User: Here is the target, an ArsR-family DNA-binding transcriptional regulator: MVVEDEPADRLFHALADATRRDILRRSVDGELSVSRLAELYPMSFAAVQKHVAVLERAGLVSKTRQGREQLVRTRPDAVRRARQALDHLESLWHGRVDRMADLLAEPEGPRTREAPERKGTDR
And here is the starting minibinder: SDEERRRRAERLRELHRQFIEKLKAEEDEIERIRLALAWDALLDELEENINDPAAVDAALDAMAELIAQ

In silico complex, binder last:
């Protein structure tokens, strides 16, 4: 399909949380398991698992088994695709900003609440 | 008032220019992505409320706060 914006919504949701952003930064090298990540935050293992699941659903991380553990790795290609989408979004912003600034500068509609004076009809 | 409308329009254009400079200066790719998505959401909010002056002012204030971070 040529029209698809669900990835951008998932990215915004995934990146809205400071803990998830920190997980992404720490997971670039792929050396941390979910268990090790849970030790770094003042929250339960289940809560960290939920954060990782949100990141995985957004395509920002992958999980790889190493023994009994699941290592979390930030996906470099996903970061690059998000960066490319950023460039595209930025290119659209100028038009949106110009349109909104023009709308903001438009005079408020005329006095439409004032009833016209009734003068009777022609002839 | 028409002066207030023009002021809001000028403020939006200036905030946008400032935000683009902030975004270009940010070297952390994850932070750049966050900033861009936050800005996009603020543009959506502004667009949805374009006819409500108080909501417009609140959105512009949120934009200024994002830039000041």
């Amino acid at each position: 399909m040529v029209v698809e914006d669900e990835p951008a919504d998932r990215l915004f949701h995934a990146l809205a949380d400071a803990t998830r952003r920190d997980i992404l930064r720490r997971s670039v090298d792929g050396e941390l398991s979910v268990s090790r990540l849970a030790e770094l935050y003042p929250m339960s293992f289940a809560a960290v698992q939920k954060h990782v699941a949100v990141l995985e659903r957004a395509g920002l991380v992958s999980k790889t088994r190493q023994g009994r553990e699941q290592l979390v790795r930030t996906r470099p290609d996903a970061v690059r695709r998000a960066r490319q989408a950023l460039d595209h979004l930025e290119s659209l912003w100028h038009g949106r900003v110009d349109r909104m600034a023009d709308l903001l500068a438009e005079p408020e509609g005329p006095r439409t609440r004032e009833a016209p004076e009734r003068k009777g009809t022609d002839r | 008032s028409d002066e207030e409308r023009r002021r809001r329009a000028e403020r939006l254009r200036e905030l946008h220019r400032q935000f683009i400079e902030k975004l270009k200066a940010e070297e952390d790719e994850i932070e750049r992505i966050r900033l861009a998505l936050a800005w996009d959401a603020l543009l959506d909010e502004l667009e949805e409320n374009i006819n409500d002056p108080a909501a417009v002012d609140a959105a512009l204030d949120a934009m200024a706060e994002l830039i000041a971070q």
Where do they meet?

Advisor: The binder's first two helices gather around target Trp93 and follow its helix past Arg96, Val97 and Met100. The start of binder helix 2 meets a basic patch formed by target Arg21 and Arg25. All structures and outcomes here come from computed predictions, not measurements. Each variant mutates the template, meaning the best binder so far.

User: If we introduce arginine in place of Phe19 and isoleucine in place of Glu31, should we expect improvement?

Advisor: No, expect a large decline. In the template, Phe19 rests against target Trp93 and Glu31 pairs with target Arg25. Either loss could matter, but the variant cannot be placed reliably on the target.

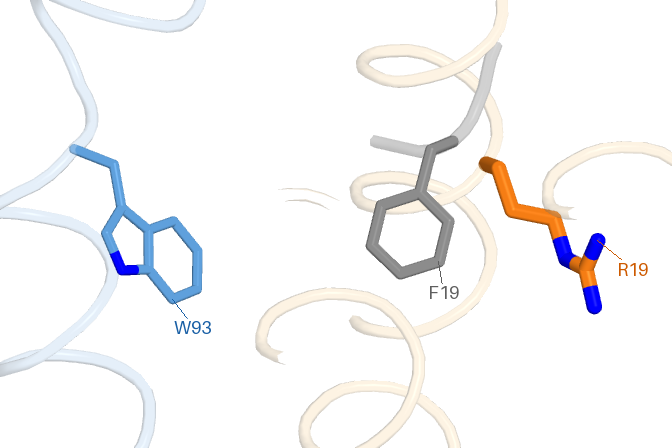
Arginine (orange) in place of Phe19 (gray), with target Trp93 (blue). Here and below, any dashes link polar atoms that lie close in one sampled model; a bond that most other predictions lack is treated as absent in the text.

User: Determine whether binding rises with glutamine in place of Ile20, aspartate in place of Ile30 and alanine in place of Ile33.

Advisor: No, predicted binding stays flat, so the template stands. Position 30 leaves target Leu24 and Arg25, while positions 20 and 33 only graze target Trp93 and Leu86, respectively. The contacts do not explain why losing this packing is tolerated.

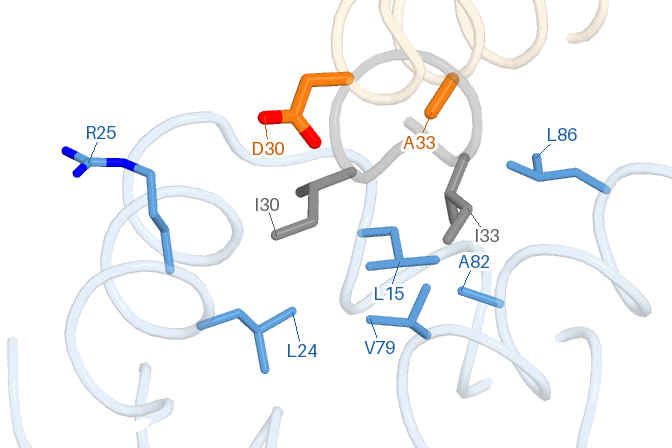
Aspartate at 30 and alanine at 33, with target Leu24, Arg25 and Leu86.

User: With proline in place of Asp2, aspartate in place of Ile30 and phenylalanine in place of Trp39, do we lose affinity?

Advisor: No, predicted affinity is kept, and the template is unchanged. Asp30 forms salt bridges with target Arg21 and Arg25, perhaps offsetting the one binder Asp28 loses. Phe39 still meets target Trp93, while Pro2 leaves target Pro107.

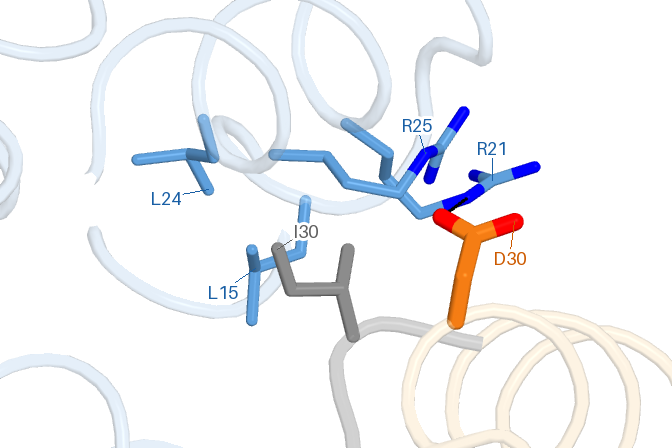
Aspartate at 30, with target Arg21 and Arg25.

User: Should glutamine in place of Glu29 and phenylalanine in place of Leu37 improve the binder?

Advisor: No, expect no meaningful change, so neither is kept. Phe37 reaches beyond target Phe12 to Leu11, Leu15 and Leu86, while position 29 trades its salt bridge to target Arg83 for contact with Val79. The effects may cancel.

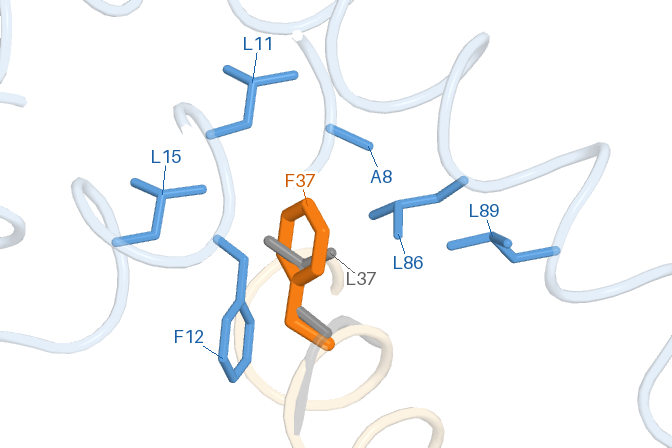
Phenylalanine at 37, with target Leu11, Phe12, Leu15 and Leu86.

User: Does binding rise with leucine in place of Glu29, glutamate in place of Arg34 and asparagine in place of Ala36?

Advisor: No, predicted binding falls. Glu34 turns a like-charge encounter with target Arg21 into a salt bridge, but Leu29 cannot pair with target Arg83, and binder Leu37 leaves target Phe12. Polar Asn36 may also sit poorly against target Leu86 and Trp93.

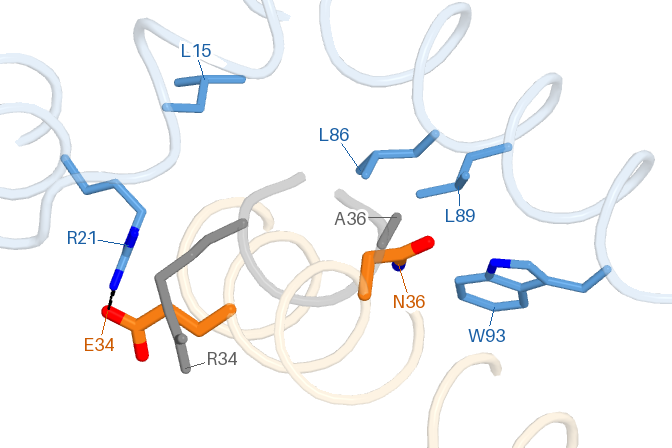
Glutamate at 34 and asparagine at 36, with target Arg21, Leu86 and Trp93.

User: Do we lose affinity with lysine in place of both Ala25 and Glu45, and alanine in place of Ile33?

Advisor: No, we gain predicted affinity, and this variant becomes the template. Ala33 only brushes target Leu15 and Leu86, where isoleucine packs, while binder Arg32 gains a salt bridge to target Glu90 and binder Asp40 reaches target Leu89. The smaller side chain may let helix 2 settle differently. Neither lysine makes steady target contact, but their contribution cannot be separated out.

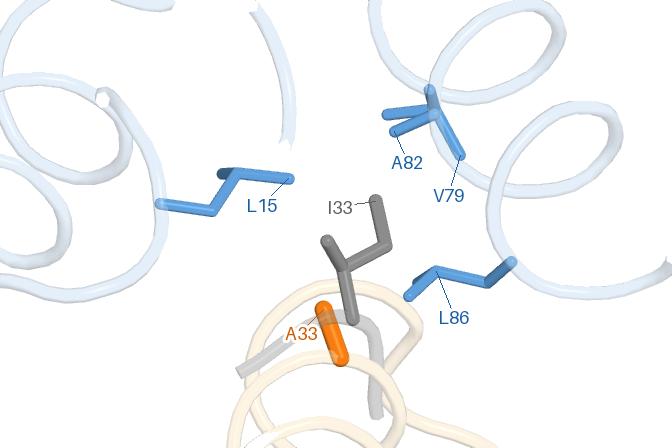
Alanine at 33, with target Leu15, Ala82 and Leu86.

User: Should we expect improvement from tryptophan in place of Leu23, aspartate in place of Arg34 and glutamine in place of Asp40?

Advisor: No, expect a decline. Neutral Gln40 keeps the hydrogen bond to target Trp93 but loses the salt bridge to Arg96 and contact with Leu89. That may outweigh Trp23 reaching target Leu86 and Asp34 pairing with target Arg21.

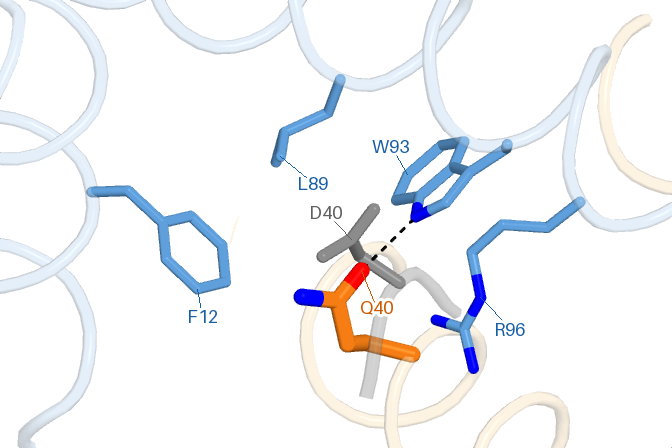
Glutamine at 40, with target Leu89, Trp93 and Arg96.

User: Determine whether binding rises with glutamate in place of Asp2, isoleucine in place of Arg32 and phenylalanine in place of Leu37.

Advisor: No, predicted binding falls sharply. Ile32 forfeits the salt bridge to target Glu90, Phe37 exchanges target Leu15 and Leu86 for Ala16, and Glu2 has no lasting contact. Phe37 is tolerated in an earlier variant, which casts suspicion on Ile32, although the templates differ.

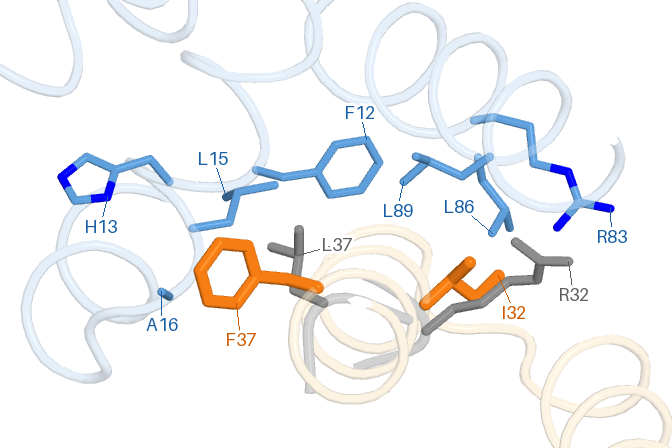
Isoleucine at 32 and phenylalanine at 37, with target Phe12, Arg83 and Leu86.

User: If we put glutamate in place of Ile30 and proline in place of Ile50, do we lose affinity?

Advisor: Yes, predicted affinity falls. Position 30 lets go of target Arg21, Leu24 and Arg25. In the binder's loop, Pro50 retains target Met100 and Leu103 but not Leu104. Thinner packing at both ends of the interface is a plausible cause.

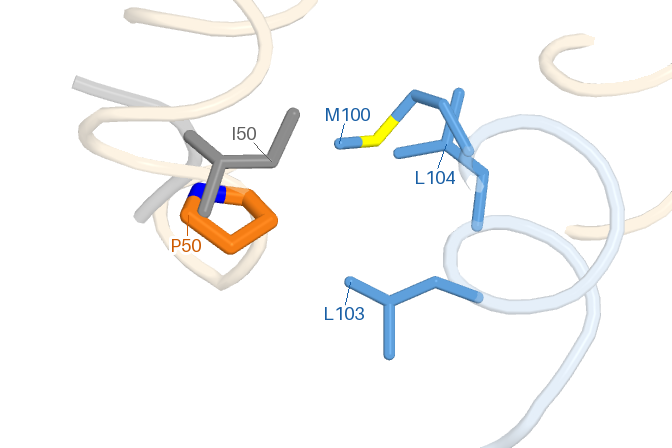
Proline at 50, with target Met100, Leu103 and Leu104.

User: Should the binder improve with glycine in place of Arg8, phenylalanine in place of Asp40 and leucine in place of Glu47?

Advisor: No, expect a steep decline. No reliable bound arrangement emerges, so the cause is uncertain. Two of the three acids pairing with target Arg96 disappear, and flexible glycine may weaken binder helix 1.

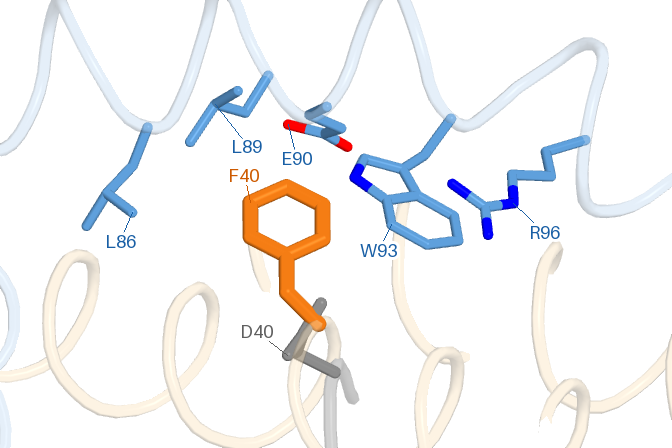
Phenylalanine at 40, with target Trp93 and Arg96.

User: Does binding rise with leucine in place of His16 and aspartate in place of Ile30?

Advisor: No, modelled binding falls a long way. Leu16 keeps target Trp93 and Val97 and adds His94, but lacks histidine's polar aromatic ring, which may matter. Asp30 pairs with target Arg21 while giving up Leu24 and Arg25.

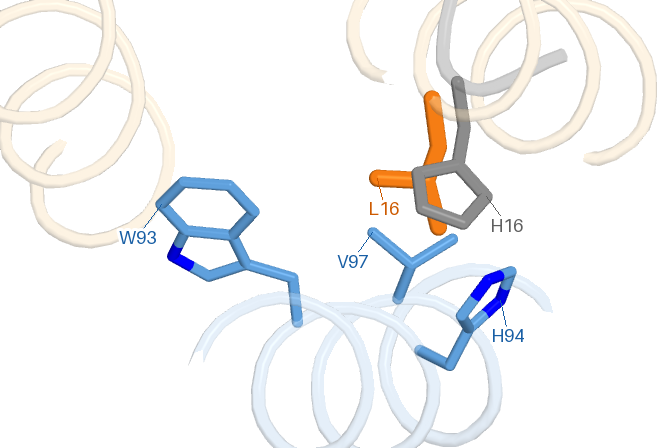
Leucine at 16, with target Trp93, His94 and Val97.

User: Do we lose affinity with proline in place of Asp2, isoleucine in place of His16 and phenylalanine in place of Leu42?

Advisor: Yes, predicted affinity falls greatly. Ile16 touches the same residues as Leu16, and neither Pro2 nor Phe42 steadily engages the target. Binder Asp28 and Arg32 lose their salt bridges. An aliphatic side chain again looks like a poor substitute for histidine, though it is not tested alone.

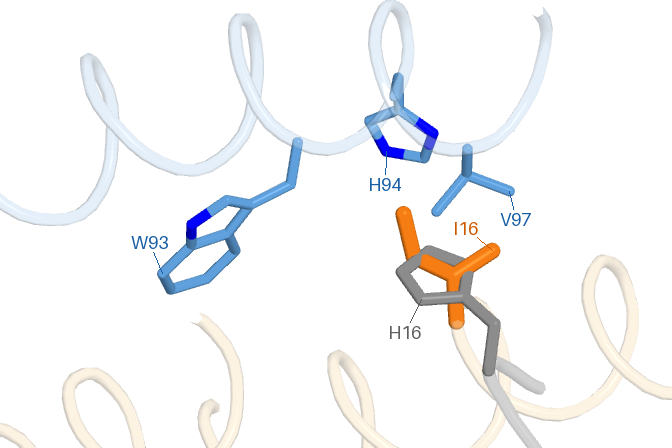
Isoleucine at 16, with target Trp93, His94 and Val97.

User: If we introduce lysine in place of Arg13, alanine in place of His16 and aspartate in place of Ile30, should we expect improvement?

Advisor: No, expect a large decline. Lys13 stays positive yet loses the salt bridges to target Asp98 and Asp102, and little Ala16 no longer reaches target Trp93. Asp30 pairs with target Arg21 and Arg25, apparently without compensating.

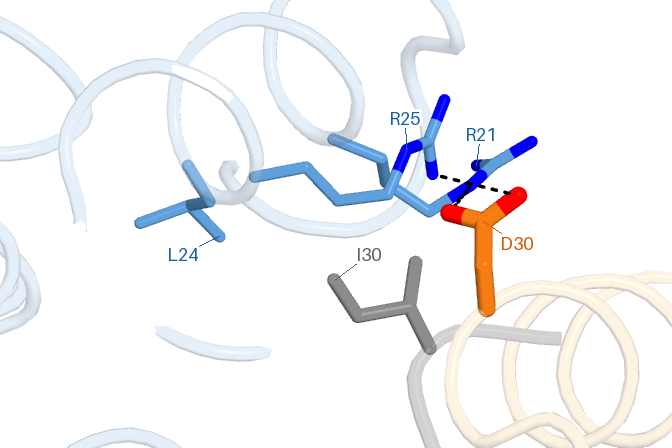
Aspartate at 30, with target Arg21, Leu24 and Arg25.

User: Determine whether binding rises with glutamate in place of Asp2, aspartate in place of Ile30 and serine in place of Ala68.

Advisor: No, computed binding falls. Asp30 gains a salt bridge to target Arg25 but loses Leu24. Positions 2 and 68 have little or no target contact before or after, suggesting that this template prefers isoleucine's nonpolar packing to a charge pair.

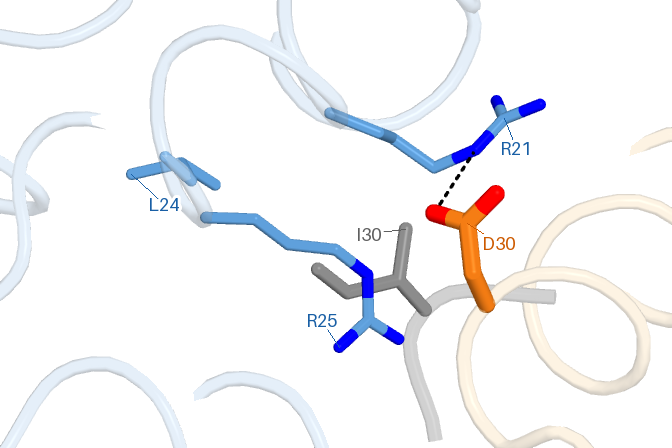
Aspartate in place of Ile30, with target Arg21, Leu24 and Arg25.

User: With leucine in place of Ala9 and alanine in place of Leu12, do we lose affinity?

Advisor: Yes, predicted affinity falls. Position 12 withdraws from target Val97, Met100 and Ala101, and Leu9 swaps target Ala105 for Leu104. Binder Arg5 also loses its hydrogen bond to the backbone of target Glu106, perhaps because bulk at 9 displaces helix 1.

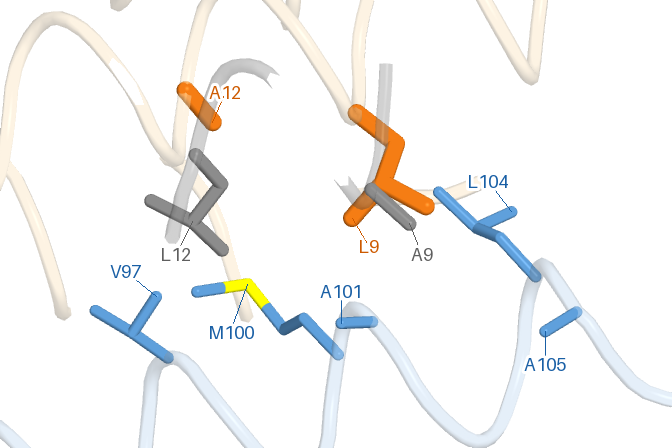
Leucine at 9 and alanine at 12, with target Val97, Ala101 and Ala105.

User: Should phenylalanine in place of Ala33 and isoleucine in place of Glu47 improve the binder?

Advisor: No, expect a decline. Phe33 presses against target Leu15, Ala82, Arg83 and Leu86, while Ile47 keeps target Met100 but cannot pair with Arg96. The missing charge, the added bulk or both could be responsible.

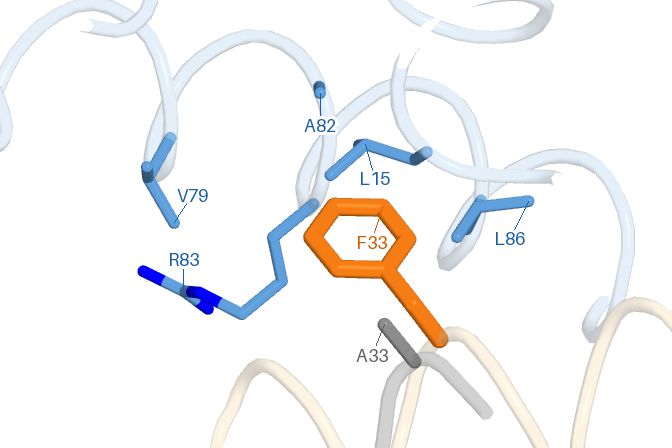
Phenylalanine at 33, with target Leu15, Ala82, Arg83 and Leu86.

User: Does binding rise with phenylalanine in place of His16 and aspartate in place of Ile30?

Advisor: No, predicted binding falls. Phe16 keeps target Trp93 and Val97 and adds His94, but Asp30 disengages, and binder Asp28 and Arg32 lose salt bridges. The decline is smaller than with Leu16 and the same Asp30, suggesting that a ring suits this spot better.

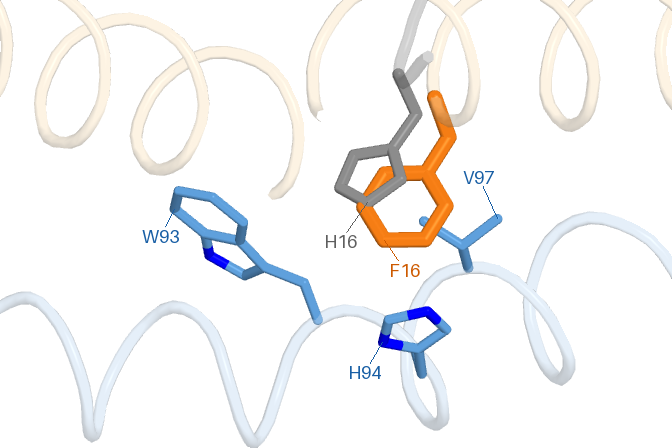
Phenylalanine at 16, with target Trp93, His94 and Val97.

User: If we put alanine in place of Leu12 and phenylalanine in place of Trp39, do we lose affinity?

Advisor: No, we gain predicted affinity, and both mutations join the template. Ala12 only skims target Val97 and Leu104, and Phe39 preserves packing against target Trp93. Binder His16 and Ile20 now reach target His94 and Glu90, respectively, so the smaller side chains may allow a closer fit. Neither earns sole credit, but the earlier decline with Ala12 now seems tied to its partner, Leu9.

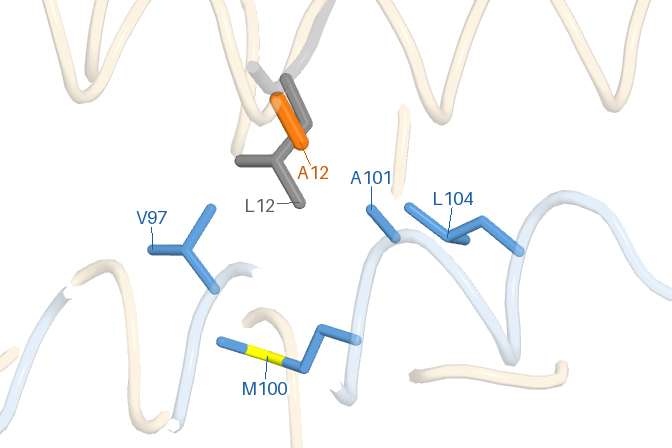
Alanine at 12, with target Val97, Met100, Ala101 and Leu104.

User: Which design comes out best overall?

Advisor: The predictions favor the one carrying Ala12, Lys25, Ala33, Phe39 and Lys45: SDEERRRRAERARELHRQFIEKLKKEEDEIERARLALAFDALLDKLEENINDPAAVDAALDAMAELIAQ

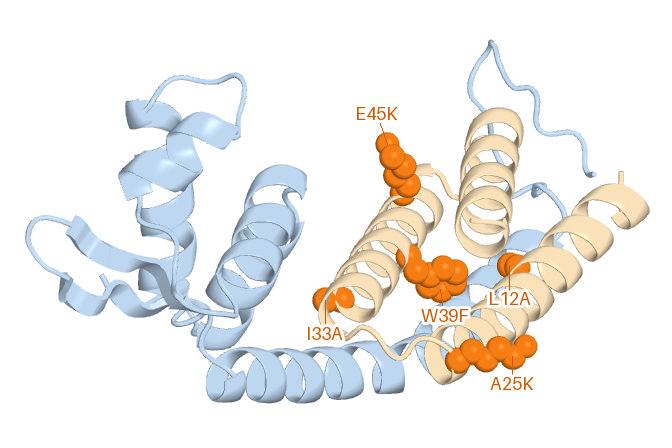
The final complex, with the target pale blue, the binder pale orange and the changed side chains as orange spheres.

User: What does this target want from a binder?

Advisor: The predictions favor surrounding target Trp93 with nonpolar side chains at binder positions 19, 20, 23, 39 and 43, plus histidine at 16. They favor binder acids at 40, 44 and 47 around target Arg96, arginine at 13 facing target Asp98 and Asp102, and arginine at 32 facing target Glu90. Binder Ile30 and Ile50 supply nonpolar packing at either end, while small residues appear to suit 9, 12 and 33.

They disfavor stripping the acids at 40 and 47, aliphatic residues at 16 and bulk at 9. Acids at 30 or 34 bring no predicted gain, even when they form salt bridges. Because the mutations come in groups, each single-position preference remains an inference.